# Nanobody variants against a Fibrobacter HPt domain-containing protein

The target is an HPt domain-containing protein from Fibrobacter: MTLSEFYSSLGESLDAVLERLRMESRVAKYLGLFLNDPSFSELKAAFAANDAKTAFRAAHTLKGVAANLGLNKLSASSSELTEDLRPEAFTANSQALLEKVEADYVAAVAGIKQLN

The starting nanobody, numbered sequentially like the target, is: QVQLVESGGALVQPGGSLRLSCAASGFTDSSNLYRWYRQAPGKEREWVAGIFISDSITSYEDSVKGRFTISRDDARNTVYLQMNSLKPEDTAVYYCAKPDKTPSGSLYYYWGQGTQVTVSS

Folding the sequences together gives this model.
Amino acid sequence: MTLSEFYSSLGESLDAVLERLRMESRVAKYLGLFLNDPSFSELKAAFAANDAKTAFRAAHTLKGVAANLGLNKLSASSSELTEDLRPEAFTANSQALLEKVEADYVAAVAGIKQLN
Amino acid sequence: QVQLVESGGALVQPGGSLRLSCAASGFTDSSNLYRWYRQAPGKEREWVAGIFISDSITSYEDSVKGRFTISRDDARNTVYLQMNSLKPEDTAVYYCAKPDKTPSGSLYYYWGQGTQVTVSS
Repeated sequence: MTLSEFYSSLGESLDAVLERLRMESRVAKYLGLFLNDPSFSELKAAFAANDAKTAFRAAHTLKGVAANLGLNKLSASSSELTEDLRPEAFTANSQALLEKVEADYVAAVAGIKQLN
Repeated sequence: QVQLVESGGALVQPGGSLRLSCAASGFTDSSNLYRWYRQAPGKEREWVAGIFISDSITSYEDSVKGRFTISRDDARNTVYLQMNSLKPEDTAVYYCAKPDKTPSGSLYYYWGQGTQVTVSS
């Protein structure tokens, strides 16, 4: 799967990402590094621990990393969860918002693993 | 009727092992997050461990790491707490909890009635 096909499969634009990162090789490198980014696993662990402060920080980091990589769906769902957690307390909506983030994260990771 | 039922609490000697169970019924798929809490006499309820049953991501309070293991039953909506190397300090009523919404939309934790664990010589 090419970079262009990857971004299209997620409803994103490679051209928009290239305006910031300039080179396809750099985009591919940073997408590969994203597979090792701990923010999503830290986010889920914080939910399991009832630790809303750590969950907020992890969601906020994931939002920023996703935005830098042009993963705008994941960045948007992470942003929505970040705002829900900003008071550093879980709400009735926090689980559903985490599920949105997880769906977007899983889709992005699956696509990255299929890059040539 | 949503319900959480804990079982498996007993009297054991220091160094012993127990497995607690938390059976969930009546939930309509609102959350896959479960937590164990405990409350010793005269103390506040404290978090012990948590699990997402869909992918088994877990978390543990520091004093139980390496001794306790939270897990799930693939065939039943049941969560376990395996407790090894039990100490007198682990004596408490153990509660299973799930977060969910009230009909009014507020966050609520469904709690079981608890199961007593006593670690004594």

All structures and binding outcomes here are computational estimates, and none has been measured.

## Design 1: I57->V

We begin by shortening the binder's I57, a CDR2 residue that lies against K44 and A45 on a target helix. When I57->V is modeled, the stability of the complex is essentially unaffected, so the starting design remains the current lead.

Valine still reaches K44 but loses A45, while the binder's S31 picks up a hydrogen bond to target Q95. Either the missing methyl group matters little or the two differences offset each other.

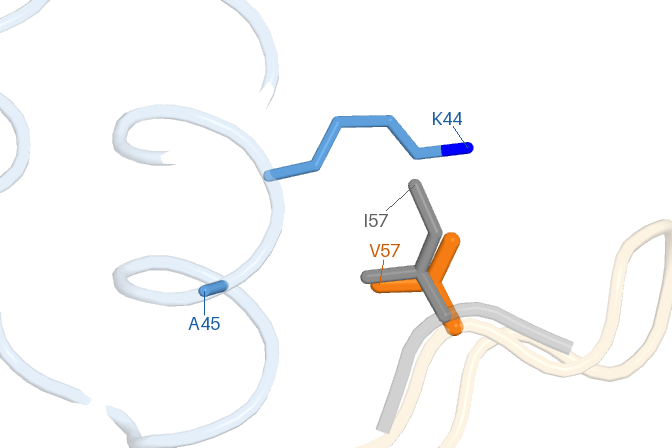
I57->V beside target K44 and A45, with the old side chain in gray, the new one in orange and target residues in blue. In every panel, a dashed line is a polar contact in that particular model; a bond that most other predictions lack is treated as absent in the text.

## Design 2: F52->L

Also in CDR2, the binder's F52 rests its ring against target K44, F47, A48 and L98. The predicted effect of F52->L is a large impairment, and we keep the phenylalanine.

The variant cannot be placed on the target with confidence, so there are no new contacts to read. Leucine is still hydrophobic, which suggests that this patch also needs the size or flat face of a ring.

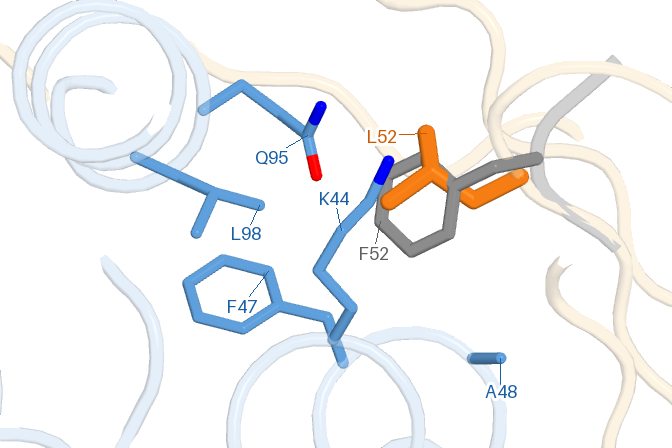
F52->L laid onto the earlier design's pose, with target K44, F47, A48, Q95 and L98.

## Design 3: G50->Y

G50 in the binder's CDR2 only grazes target A48. Set against the current lead, the G50->Y variant is predicted to be far inferior, and it is dropped.

No reliable complex emerges. The likely trouble is space: where glycine is already within reach of the target, a tyrosine could collide with the helix or displace neighboring binder side chains.

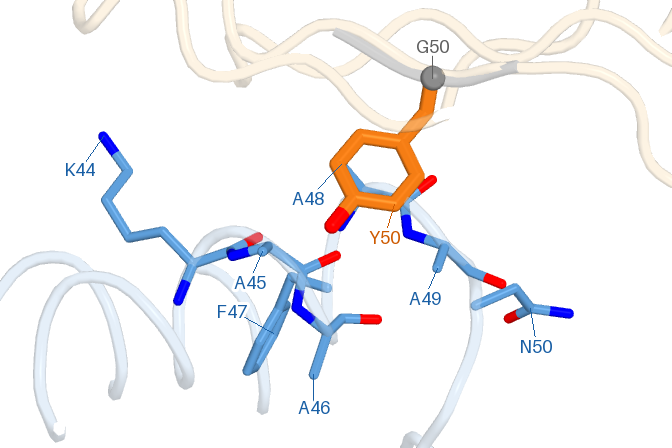
G50->Y overlaid on the earlier design's pose, with target residues K44 through N50.

## Design 4: L33->Q

In CDR1, the binder's L33 makes nonpolar contact with target F47 and A48. Applied to the current lead, L33->Q strongly disfavors predicted binding, so leucine stays.

The binding geometry becomes uncertain. L33 shares its patch with the binder's F52, and I suspect that an amide buried there gives up water without finding hydrogen-bond partners in return.

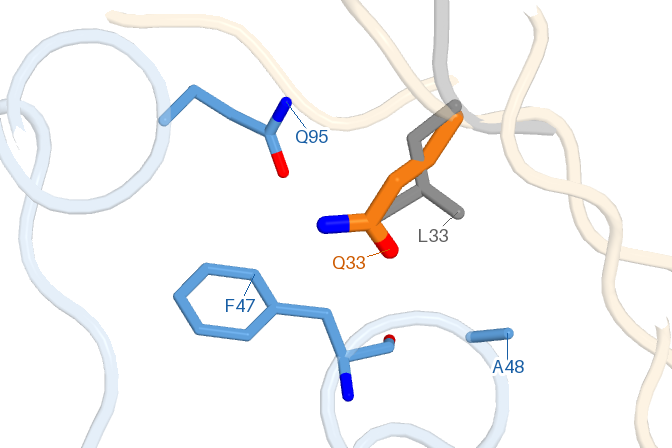
L33->Q placed on the earlier design's pose, near target F47, A48 and Q95.

## Design 5: D55->G

The binder's D55, in CDR2, forms a salt bridge with target K44 but also sits near the like charge of target E102. Once D55->G is introduced, the nanobody is expected to bind far more weakly, and the change is set aside.

There is no trustworthy pose to inspect. The salt bridge may be worth more than the repulsion costs, and glycine could also loosen the loop that presents the binder's F52.

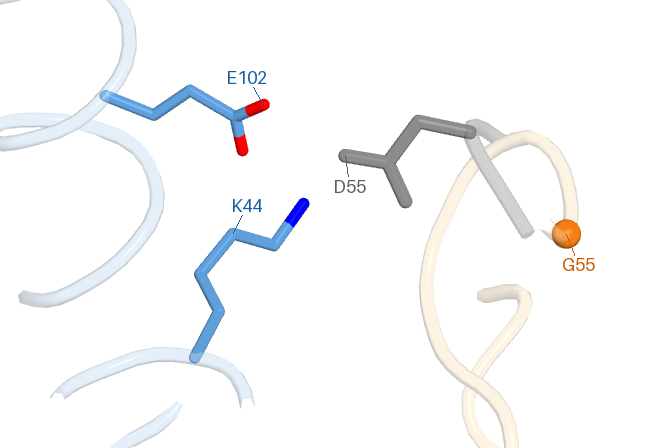
D55->G superimposed on the earlier design's pose, with target K44 and E102.

## Design 6: L107->Y

In CDR3, the binder's L107 lies along a target loop at F90, T91 and A92. We evaluate L107->Y, and the computed call is strongly favorable. This design becomes the current lead.

Y107 makes a backbone-to-backbone hydrogen bond with A92, lies against target Q95, A96 and E99, and hydrogen bonds to E99. Elsewhere, binder I57 gains contact with target S41, and binder L33 loses target F47. Tyrosine probably suits this partly polar surface because it offers both a broad ring and a hydroxyl, though the distant differences suggest that the whole binder also settles differently.

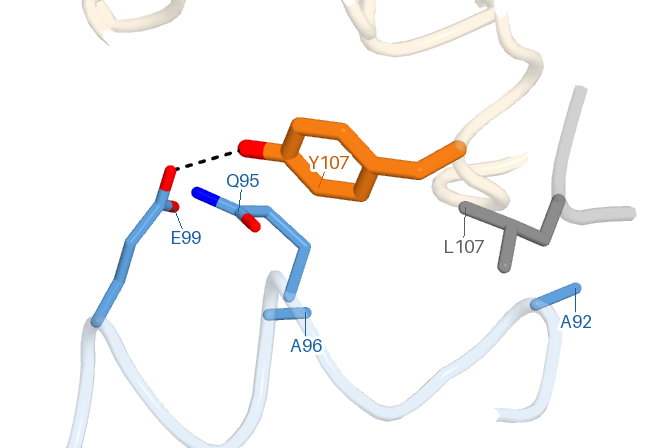
L107->Y with the old binder laid onto the new pose, showing target A92, Q95, A96 and E99.

## Design 7: Y109->E

The binder's Y109, in CDR3, hydrogen bonds to target N50 in the starting design, but in the current lead it only brushes target Q95. When Y109->E is modeled, the complex is stabilized, and we carry E109 forward with Y107.

The glutamate itself holds no steady contact with the target. However, the binder's framework Y37 gains a hydrogen bond to N50, while binder R35 trades its own bond to N50 for packing against target A48 and a hydrogen bond to that residue's backbone. The benefit looks indirect, perhaps through the acid helping to position these side chains.

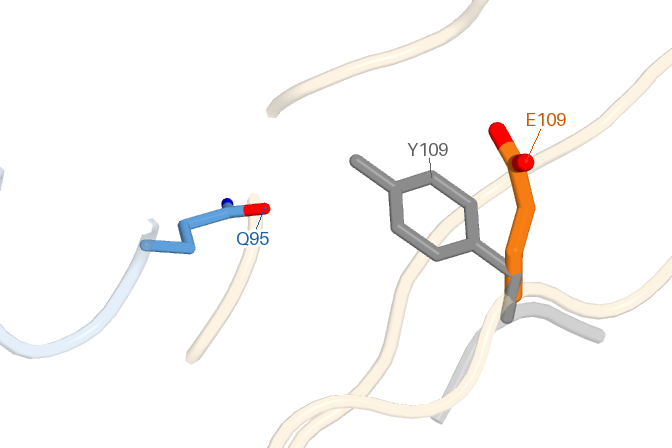
Y109->E shown with target Q95.

## Design 8: F52->L alongside Y107 and E109

With CDR3 altered, the binder's F52 still sits against target K44, F47, A48 and L98. For F52->L in this setting, the prediction is a severe impairment, and the current lead stands.

As before, leucine yields no convincing complex. Seeing this in both backgrounds suggests that the CDR3 changes cannot make up for the missing ring.

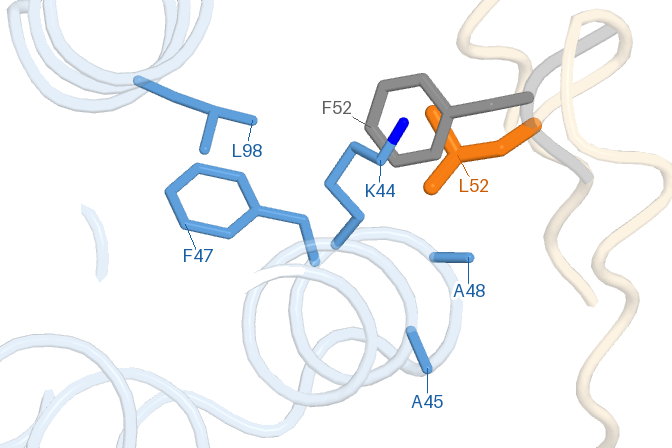
F52->L among target K44, A45, F47, A48 and L98.

## Design 9: F52->I

F52->I offers a beta-branched side chain to the same target patch of K44, F47, A48 and L98. Compared with the current lead, the variant's computed binding is far inferior, so F52 is retained.

Its placement on the target is unresolved. Moving the branch point does not rescue an aliphatic residue, presumably because neither isomer covers the surface that phenylalanine does.

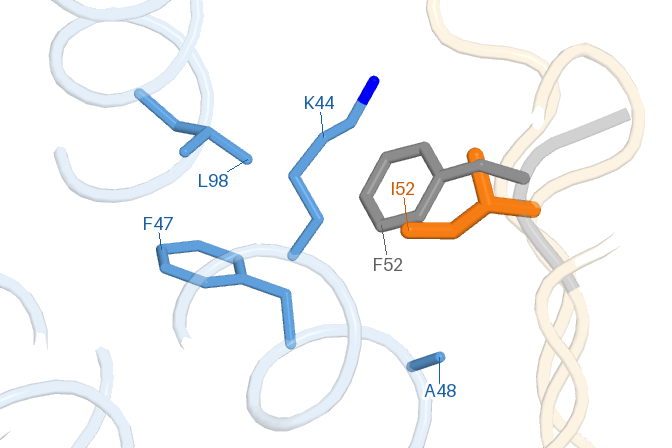
F52->I with target K44, F47, A48 and L98.

## Design 10: T58->S

T58, in the binder's CDR2, makes only glancing contact with target A45. Applied to the current lead, T58->S is predicted to be binding-neutral, and it is not adopted.

Serine skims A45 in the same way, so the threonine methyl seems dispensable. Binder R35 loses its packing against target A48, and binder Y37 its hydrogen bond to target N50, without evident cost.

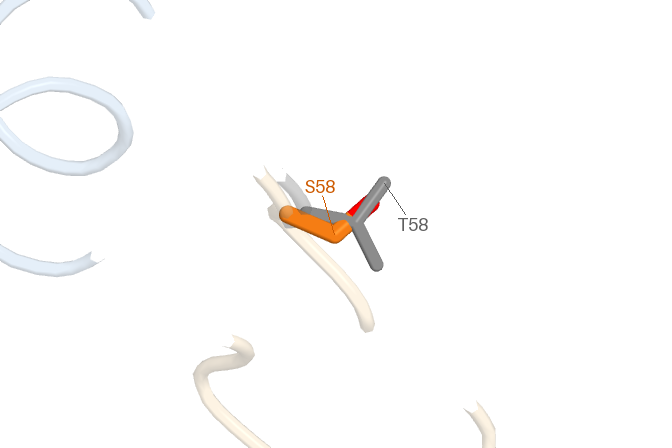
T58->S, with no target residue close enough to be drawn.

## Design 11: I57->W

We return to the binder's I57, which lies against target K44 and A45. Once I57->W is introduced, the nanobody becomes a tighter binder in the prediction. W57 joins Y107 and E109 in the current lead.

The indole keeps both contacts and extends to target S41, a helical turn away, and that wider coverage plausibly helps. Other shifts may contribute too. The backbones of binder N32 and P99 now hydrogen bond to target Q95, and binder R35 regains its bond to target N50. In exchange, P99 stops packing against Q95, binder F52 loses target A48, and binder K101 loses a salt bridge to target E99.

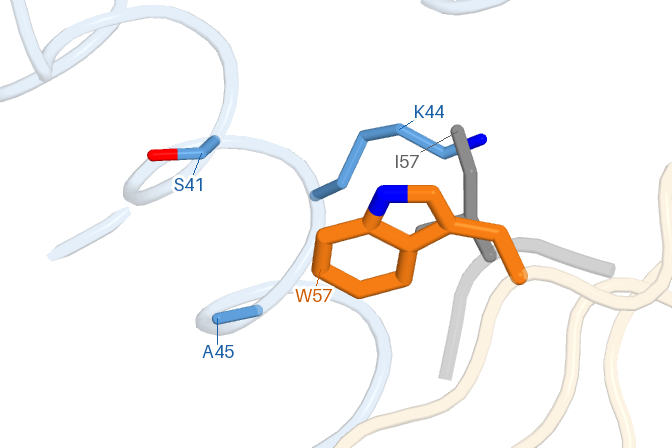
I57->W with the old binder laid onto the new pose, beside target S41, K44 and A45.

## Design 12: S106->P

The binder's S106, next to Y107 in CDR3, is just within reach of target A92. S106->P is assessed for its effect on binding, and the computed verdict is unfavorable, so serine stays.

Proline finds no lasting target contact. The salt bridge from binder K101 to target E99 returns, but the backbone bonds from binder N32 and P99 to target Q95 disappear, as does binder L33's contact with target F47. Proline's restricted backbone may reshape CDR3 enough to disturb the fit around Q95.

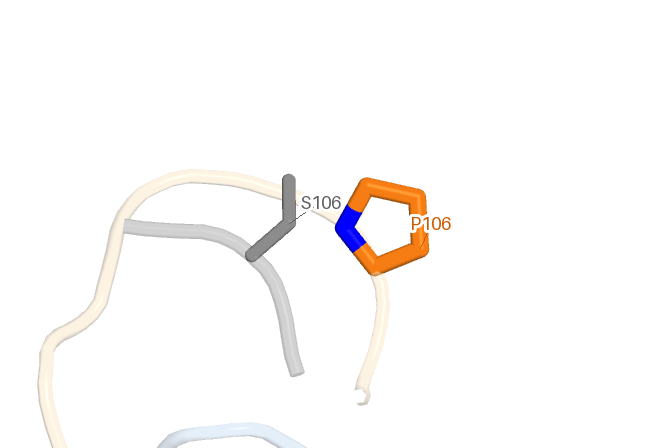
S106->P, with no target residue near enough to appear.

## Design 13: R35->V

The binder's R35, in CDR1, hydrogen bonds to the backbone of target F47 and A48 and to target N50, while lying against A48 and N50. When R35->V is modeled, the complex is greatly destabilized, and we keep the arginine.

The model settles on no dependable arrangement. Arginine appears to cap the end of the target helix, where backbone carbonyls are available to a long, positively charged donor. Valine has neither the reach nor the donor groups.

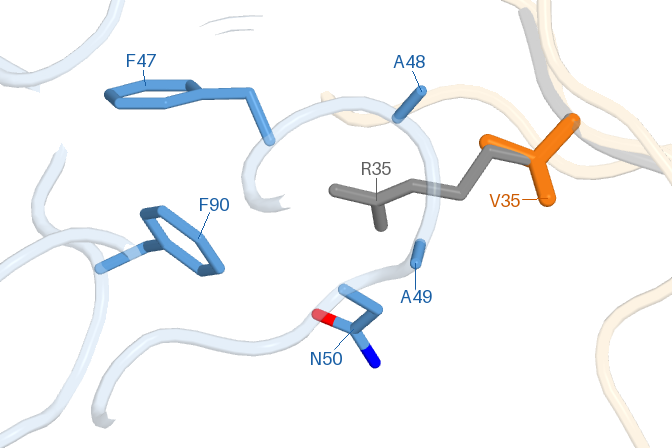
R35->V laid onto the earlier design's pose, with target F47, A48, A49, N50 and F90.

## Design 14: D55->F

Binder D55 still pairs with target K44, close to target E102, and D55->F replaces its charge with an aromatic ring. The forecast for binding is a large impairment, leaving the current lead unchanged.

No credible pose is obtained. Since both glycine and phenylalanine fare badly here, the simplest shared explanation is loss of the salt bridge, although aspartate may also support the CDR2 turn.

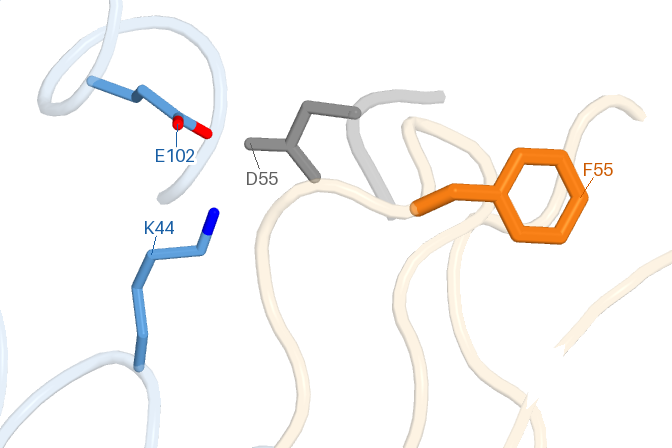
D55->F overlaid on the earlier design's pose, near target K44 and E102.

## Design 15: E109->N

In the current lead, the binder's E109 has only marginal contact with target N50. Set against that design, the E109->N variant shows far inferior predicted binding, and glutamate is kept.

Asparagine has no stable target contact. Binder R35 and Y37 both lose their hydrogen bonds to N50, and the backbone of binder N32 lets go of target Q95. Direct contacts at position 109 do not explain so large an effect. With glutamate ahead of both tyrosine and asparagine, I would guess that its charge helps organize the binder around R35.

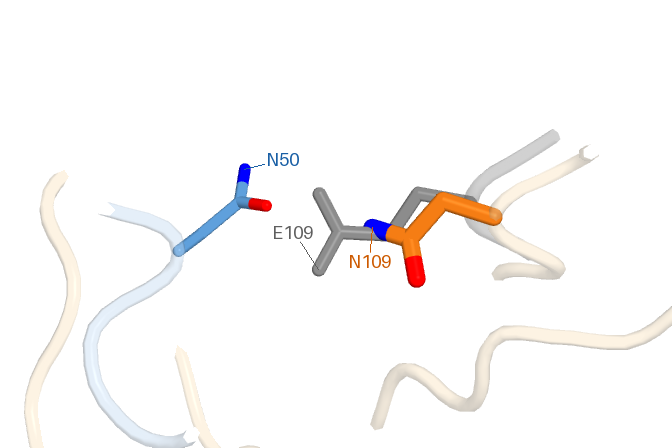
E109->N shown with target N50.

## Design 16: K101->R

The binder's K101, in CDR3, leans on target A92. Applied to the current lead, K101->R is binding-neutral in the calculation, so lysine remains.

Arginine keeps that contact and adds hydrogen bonds to the A92 backbone and to target N93. These may only repay the cost of shedding water and ordering a flexible side chain.

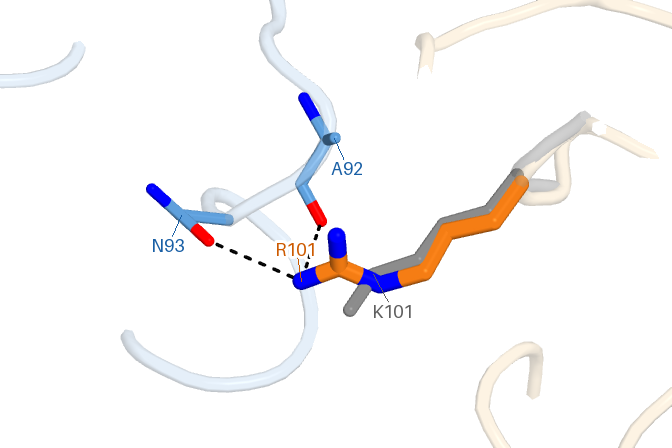
K101->R beside target A92 and N93.

## Design 17: F52->D

The binder's F52 now contacts target K44, F47 and L98, so F52->D puts an acid near both a lysine and nonpolar side chains. With this change, the nanobody is expected to be a far weaker binder, and it is not carried forward.

The variant has no well-defined position on the target. Any attraction to K44 seems too little to replace the ring's packing, consistent with the leucine and isoleucine results.

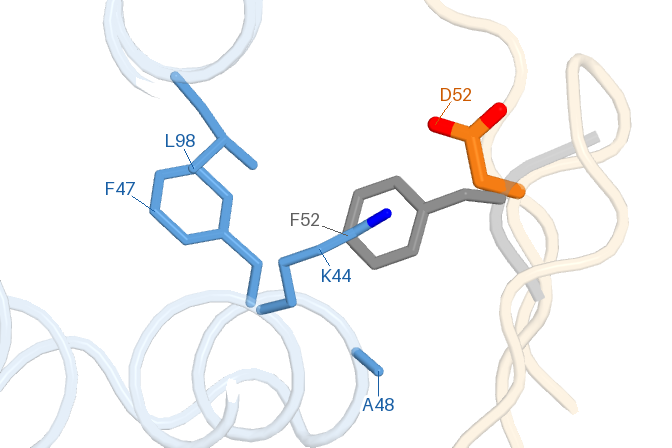
F52->D placed on the earlier design's pose, with target K44, F47, A48 and L98.

## The resulting design and the target's preferences

The best design overall is design 11, which combines L107->Y, Y109->E and I57->W. Its interface is modeled with confidence, and it is predicted to bind far better than the starting nanobody.

Its sequence is: QVQLVESGGALVQPGGSLRLSCAASGFTDSSNLYRWYRQAPGKEREWVAGIFISDSWTSYEDSVKGRFTISRDDARNTVYLQMNSLKPEDTAVYYCAKPDKTPSGSYYEYWGQGTQVTVSS

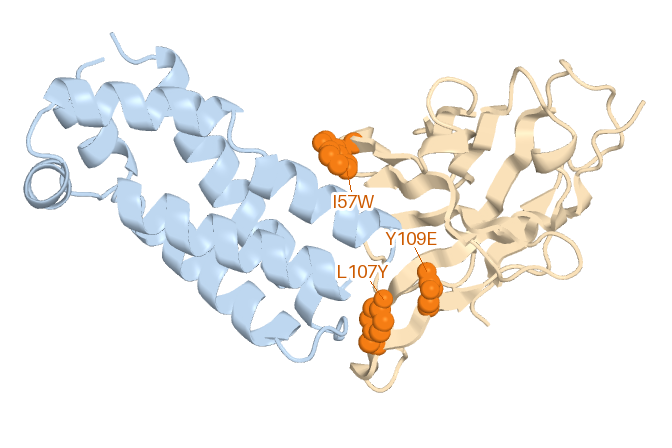
The whole final complex, with the target in pale blue, the binder in pale orange and side chains that differ from the start as orange spheres.

The predictions favor a binder that covers the target helix from S41 to A49 with nonpolar and aromatic side chains. That means phenylalanine at binder position 52 against target K44, F47 and L98, leucine at 33 against F47 and A48, and a broad ring such as tryptophan at 57 over S41, K44 and A45. Polar anchors flank this patch: an aspartate at binder position 55 for target K44, and an arginine at 35 for the helix-end backbone and target N50. The binder's framework Y37 and W47 also contact this end of the helix, though neither is varied.

In CDR3, the predictions prefer tyrosine at 107 and glutamate at 109. Y107 ends up against target F90, T91 and A92, so its earlier hydrogen bond to target E99 may not be essential, and E109 seems to act indirectly. Binder positions 58 and 101 tolerate conservative changes without predicted gain.

The models argue against aliphatic or acidic replacements for the binder's F52, a polar residue at 33, bulk at 50, proline at 106, and removing the charge at 35, 55 or 109.